Side-chain swaps in a minibinder against SarX

The starting design was a 71-residue helical minibinder set against SarX, an HTH-type transcriptional regulator from Staphylococcus aureus. All structures and binding effects here are computed estimates that only experiments could confirm.

Target sequence: MNTEKLETLLGFYKQYKALSEYIDKKYKLSLNDLAVLDLTMKHCKDEKVLMQSFLKTAMDELDLSRTKLLVSIRRLIEKERLSKVRSSKDERKIYIYLNNDDISKFNALFEDVEQFLNI

Starting binder sequence: MKDVDLEKLSDKELLEYLESMSKDEVIDVFKEYFGSPSYPRANLKFLFRFPPRIQIRILAGAILEIIKAKQ

Predicted complex (target, then binder):
């Protein structure tokens, strides 16, 4: 492996470390939290989605355990970046969704990430 | 895809083209330009830790830099 190829591979690692530290310091979020939030924008922006359904989708797409996904979802709700509502008909059912404020915060967050990574 | 010469596209055209592809397709393009019989798959694991929307953009940028470095 020549020096140029080594630099490319180390670049992914260095970007991962740098972004992780930046996001933790500025937002008190992890990269797992950002990945989960990205999926909520993809799957939940237009309608409320059952928590159980979202978890199955996210486990398939993100290679994260159910426990890690639940930790991230809870943190995102606590930080007012994701919304939940309990079903009035079945109290065991929790829906997640993005309200307008959540979407605005998402856009600001991901603009900051893209600027930080210079992409 | 098969008919597009990536090295003739402008930077903007290249990034737009790569970002329109599926993730698997962009990974295949990256592997072609990276020239990887010695590429350890473990190094892509850090790429996959990024949010999905960011992964393609990081890959597209890496492909652009490889192409520019060969010129």
């Amino acid at each position: 492996m020549n020096t140029e190829k080594l630099e490319t591979l180390l670049g992914f690692y260095k970007q991962y470390k740098a972004l992780s530290e930046y996001i933790d310091k500025k937002y008190k979020l992890s990269l797992n939290d950002l990945a989960v939030l990205d999926l909520t924008m993809k799957h939940c922006k237009d309608e409320k989605v059952l928590m159980q359904s979202f978890l199955k989708t996210a486990m398939d797409e993100l290679d994260l355990s159910r426990t890690k996904l639940l930790v991230s979802i809870r943190r995102l709700i606590e930080k007012e970046r994701l919304s939940k509502v309990r079903s009035s008909k079945d109290e065991r059912k929790i829906y997640i969704y993005l309200n307008n404020d959540d979407i605005s915060k998402f856009n600001a967050l991901f603009e900051d990430v893209e600027q930080f990574l210079n992409i | 895809m098969k008919d597009v010469d990536l090295e003739k596209l402008s930077d903007k055209e290249l990034l737009e083209y790569l970002e329109s592809m599926s993730k698997d397709e962009v990974i295949d393009v990256f592997k072609e330009y990276f020239g990887s019989p010695s590429y350890p798959r473990a190094n892509l694991k850090f790429l996959f830790r990024f949010p999905p929307r960011i992964q393609i953009r990081i890959l597209a940028g890496a492909i652009l830099e490889i192409i520019k470095a060969k010129q």

The binder's Phe30, Phe34, Tyr39, Asn43, Phe46, Arg49, Ile58 and Ala62 lay along the target helix running from Lys5 to Leu19. Binder Phe50, in a loop, reached both that helix and target Leu117. Binder Pro51, Pro52 and Arg53 gathered around target Asp38, while Ile54 and Arg57, on the binder's fourth helix, faced the target's C-terminal end. Each step was made on the best design so far, called the baseline, and compared with it.

Step 1 was Asn43Phe, which the prediction classed as strongly affinity-reducing. Asn43, on the binder's third helix, had rested against target Leu9. With phenylalanine there, the binder could not be placed reliably. The ring may have been too bulky, although no dependable contacts were available to show it. The baseline stood.

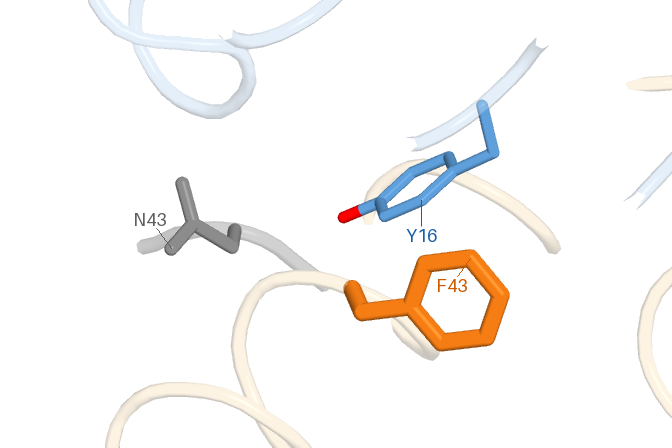
Asn43Phe near target Tyr16, with the old binder laid onto the new pose, the old side chain in gray, the new one in orange and the target residue in blue. Here and below, any dashes link polar atoms that lie close in one sampled model; the text goes by what most predictions agree on, which may be fewer bonds.

Step 2 made Ile66Leu, and the modelled complex was about as tight as the baseline. This fourth-helix side chain went from grazing target Glu4 to grazing target Thr8. Such a marginal position probably had little reason to prefer one isomer. The swap was not kept.

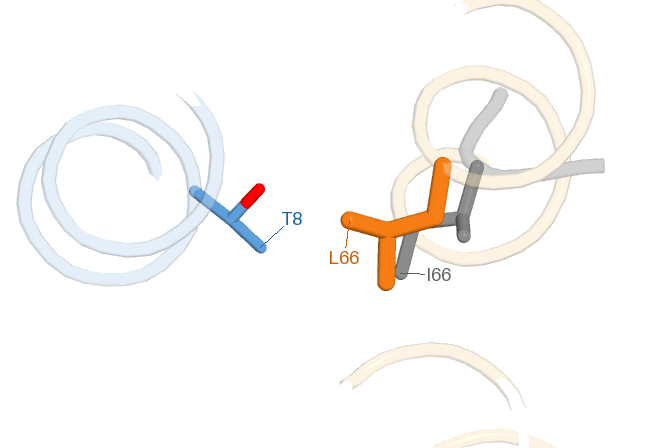
Ile66Leu beside target Thr8.

In step 3, the sequence containing Pro40Ala and Ile67Val was predicted to bind with roughly unchanged tightness. The loop proline had brushed target Met1 and Leu9, whereas alanine made no lasting contact, and neither residue at binder position 67 engaged the target. The pose shifted, bringing binder Tyr33 onto target Leu6 and Leu10 but taking binder Phe34 off target Lys5. Gains and losses may have cancelled. Neither swap was retained.

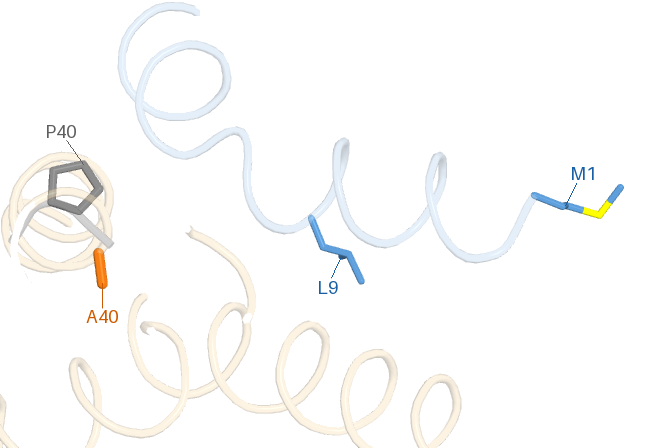
Pro40Ala with target Met1 and Leu9.

Step 4 introduced Ile54Phe, whose computed effect on binding was positive. Isoleucine had sat against target Phe110, Val113 and Ile119. Phenylalanine kept those neighbors and also reached target Glu114, suggesting that the broader ring filled this mostly hydrophobic patch better. Although binder Pro51 lost its contact with target Ala35, this became the baseline.

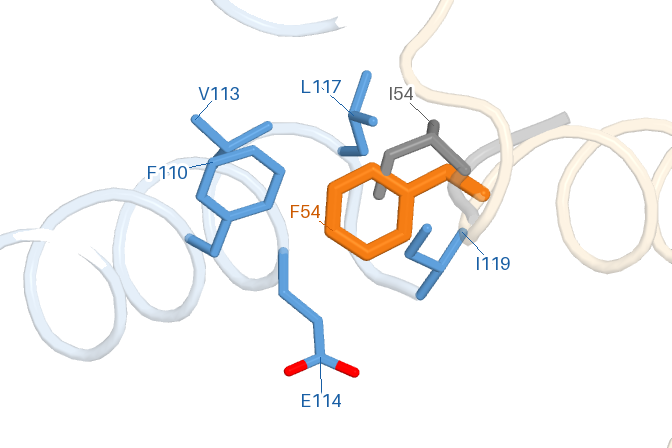
Ile54Phe among target Phe110, Val113, Glu114, Leu117 and Ile119.

Step 5 paired Tyr39Leu with Ile58Leu, a mutant predicted to be strongly affinity-enhancing. Binder Tyr39 had no stable target contact in this baseline, and neither did its replacement. On the fourth helix, Ile58 had pressed against target Phe12, while Leu58 only skimmed Phe12, Gln15 and Ile119. Meanwhile binder Leu47 settled onto Phe12. Leucine branches farther from the backbone and may have let its neighbors fit better, but this step alone could not divide the credit. Both swaps were carried forward.

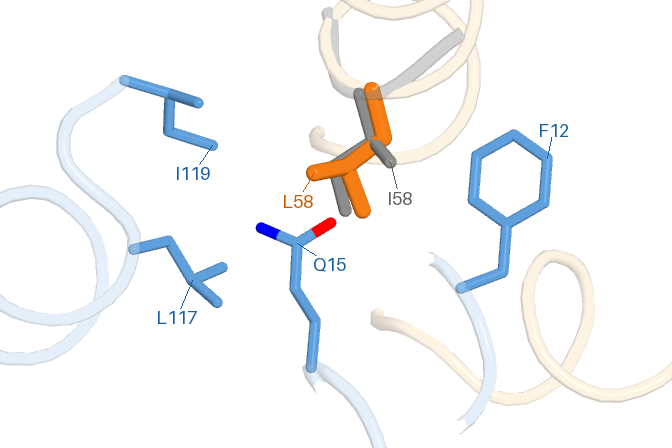
Ile58Leu with target Phe12, Gln15, Leu117 and Ile119.

Step 6 combined Phe50Tyr and Arg53Val, and the complex was expected to be far looser than the baseline. Tyrosine added hydrogen bonds to target Gln15 and the backbone of target Phe12 and Tyr16. Valine kept the backbone hydrogen bond to target Asp38 but lost arginine's salt bridge to it, along with the contact with target Phe106. Binder Phe30 also came away from target Thr8 and Phe12. The lost charge pair or the cost of burying a hydroxyl could have been responsible. Both swaps were dropped.

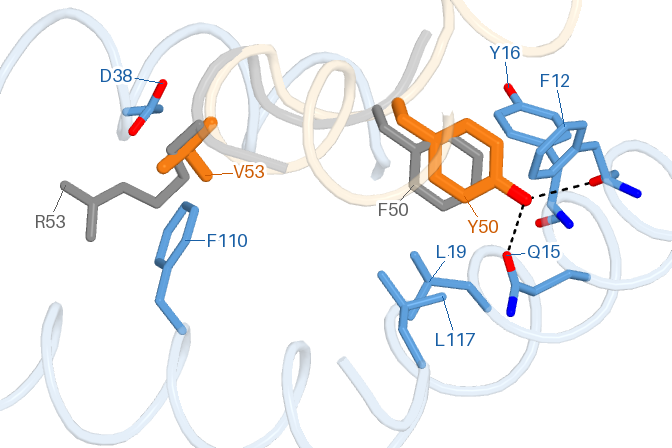
Phe50Tyr and Arg53Val with target Phe12, Gln15, Tyr16, Leu19, Asp38, Phe110 and Leu117.

In step 7, the sequence with Phe30Met was predicted to bind much more loosely. Phe30, on the binder's second helix, had lain against target Thr8 and Phe12, and the methionine variant found no trustworthy placement. A flexible chain perhaps could not replace the flat, rigid surface of the ring. Phenylalanine stayed.

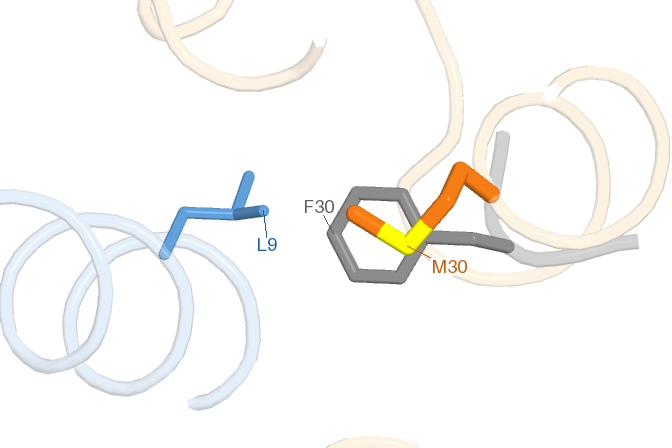
Phe30Met near target Leu9, with the old binder superimposed on the new pose.

Step 8 was the reversal Leu58Ile, and its computed effect on binding was strongly negative. Isoleucine regained its contact with target Phe12, but binder Phe30 lost that same partner, and binder Phe34 lost its packing against target Lys5 and Leu9. Because binder Leu39 remained, this isolated position 58 and indicated that leucine mattered there. A closer local contact apparently came at the expense of the wider fit. The baseline kept Leu58.

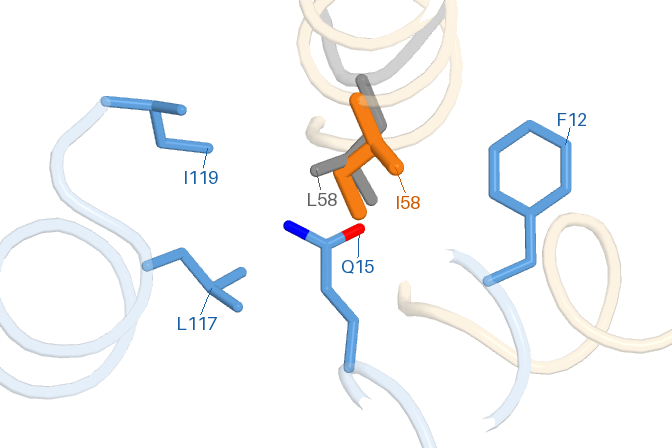
Leu58Ile with target Phe12, Gln15, Leu117 and Ile119.

Step 9 joined Glu7Lys to Gly61Arg, and the prediction classed the pair as strongly affinity-reducing. Binder position 7, in a loop, made no persistent target contact with either charge. On the fourth helix, Arg61 lightly touched target Asn118 and Ile119, which glycine had not engaged, while binder Arg57 lost a hydrogen bond to the Ile119 backbone. These changes did not readily explain so large a loss. The pair was discarded.

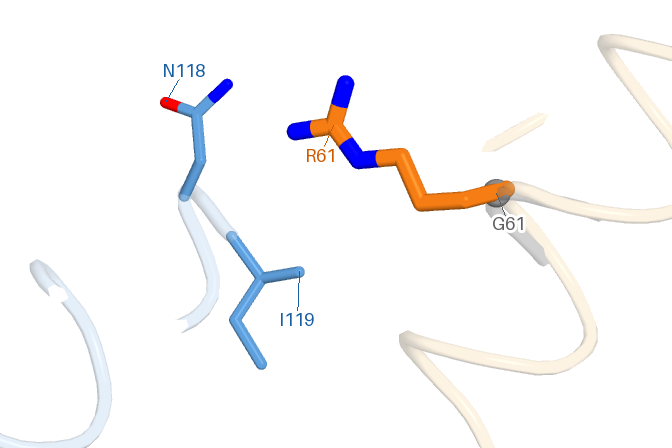
Gly61Arg beside target Asn118 and Ile119.

Step 10 made Phe34Met and Asn43Ser, and the modelled complex was slightly tighter than the baseline. Methionine, on the second helix, covered target Lys5, Thr8 and Leu9 as the ring had. Serine only grazed Leu9, as asparagine did by this stage. A new hydrogen bond from binder Ser36 to target Lys5 may have supplied the small gain, which could not be assigned to either swap. Both entered the baseline.

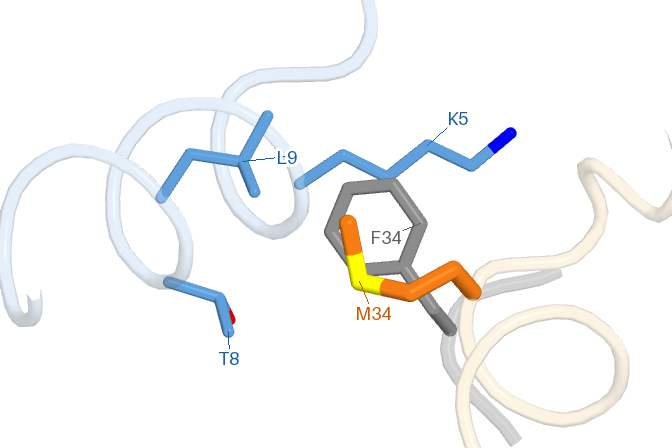
Phe34Met with target Lys5, Thr8 and Leu9.

In step 11, the sequence containing Phe50Gln was expected to bind far more loosely. The ring had nestled among target Gln15, Tyr16, Leu19 and Leu117, and without it the binder's position became uncertain. A polar amide was probably a poor match for that largely hydrophobic pocket. The swap was set aside.

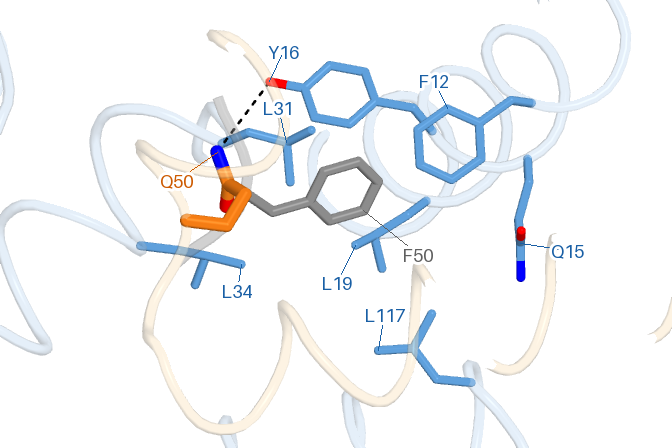
Phe50Gln with target Phe12, Gln15, Tyr16, Leu19, Leu31, Leu34 and Leu117.

Step 12 tried Arg53Gln, whose predicted effect on binding was strongly negative. Arginine had paired with target Asp38 while lying against target Phe106 and Phe110. Glutamine, shorter and uncharged, gave no dependable arrangement of the complex. This suggested a need for charge and reach, consistent with the valine in step 6. Arg53 remained.

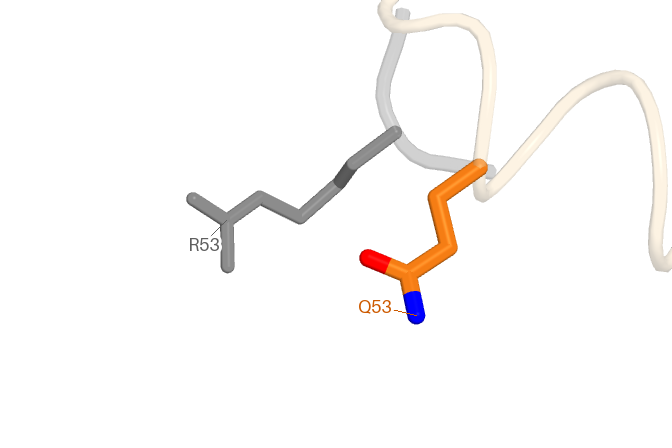
Arg53Gln, with the old binder laid onto the new pose and no target residue close enough to draw.

Step 13 was Phe50Arg, computed to be strongly affinity-reducing. Again the ring's contacts around target Tyr16 and Leu19 gave way to an unresolved placement. Burying a charge among hydrophobic side chains is costly, and all the replacements tried here were more polar than phenylalanine, although tyrosine was never tested alone. The baseline was unchanged.

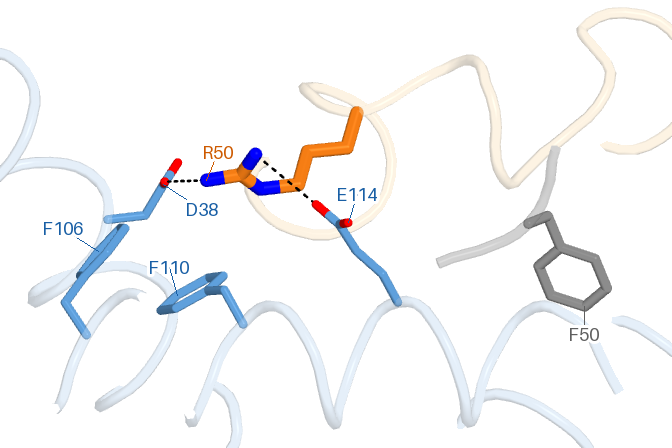
Phe50Arg with target Asp38, Phe106, Phe110 and Glu114, the old binder overlaid on the new pose.

Step 14 made Gly61Arg alone, and the complex was predicted to be slightly tighter than the baseline. Where glycine had offered no contact, arginine hydrogen-bonded to the backbone of target Asn118 and leaned on Ile119, plausibly securing the target's tail. Binder Phe46 also gained contact with target Phe12. The contrast with step 9 cast suspicion on Glu7Lys, but binder positions 34 and 43 had changed in between, so the cause remained open. The swap was kept.

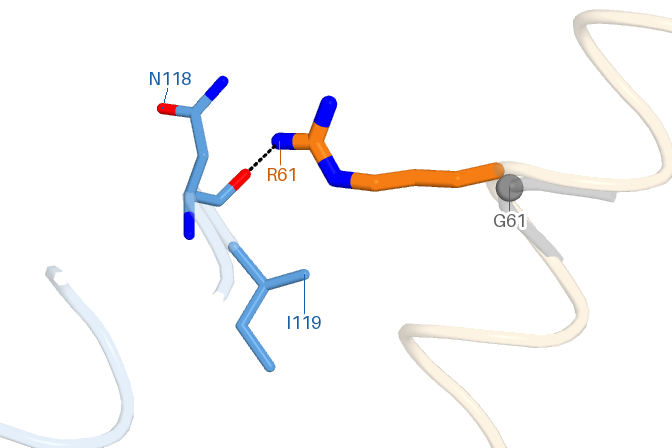
Gly61Arg with target Asn118 and Ile119.

The best design overall came from step 14 and carried Phe34Met, Tyr39Leu, Asn43Ser, Ile54Phe, Ile58Leu and Gly61Arg. It was predicted to bind far better than the start, with a confidently modelled interface.

Final binder sequence: MKDVDLEKLSDKELLEYLESMSKDEVIDVFKEYMGSPSLPRASLKFLFRFPPRFQIRLLARAILEIIKAKQ

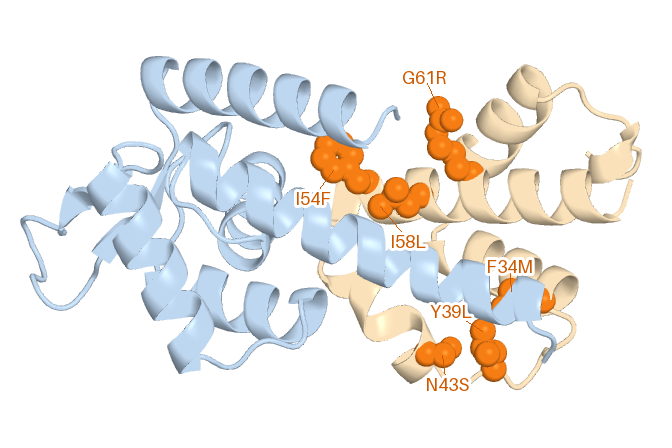
The whole final complex, with the target in pale blue, the binder in pale orange and the side chains that differ from the start as orange spheres.

Against SarX, the predictions favored a binder that covered hydrophobic surface and placed positive charge beside it. They favored phenylalanine at binder position 30 against target Thr8 and Phe12, at 50 against target Tyr16, Leu19 and Leu117, and at 54 against target Phe110 and Val113. They also favored leucine at binder position 58, apparently for the packing it allowed around target Phe12. Binder Arg53 supplied the long, charged partner for target Asp38, and binder Arg57, never varied, paired with target Glu114. Smaller predicted gains came from binder Arg61 at the target's tail and from Met34 together with Ser43. The binder changes they argued against were polar or charged residues at 50, shorter neutral ones at 53, methionine at 30, isoleucine at 58 and a bulky ring at 43.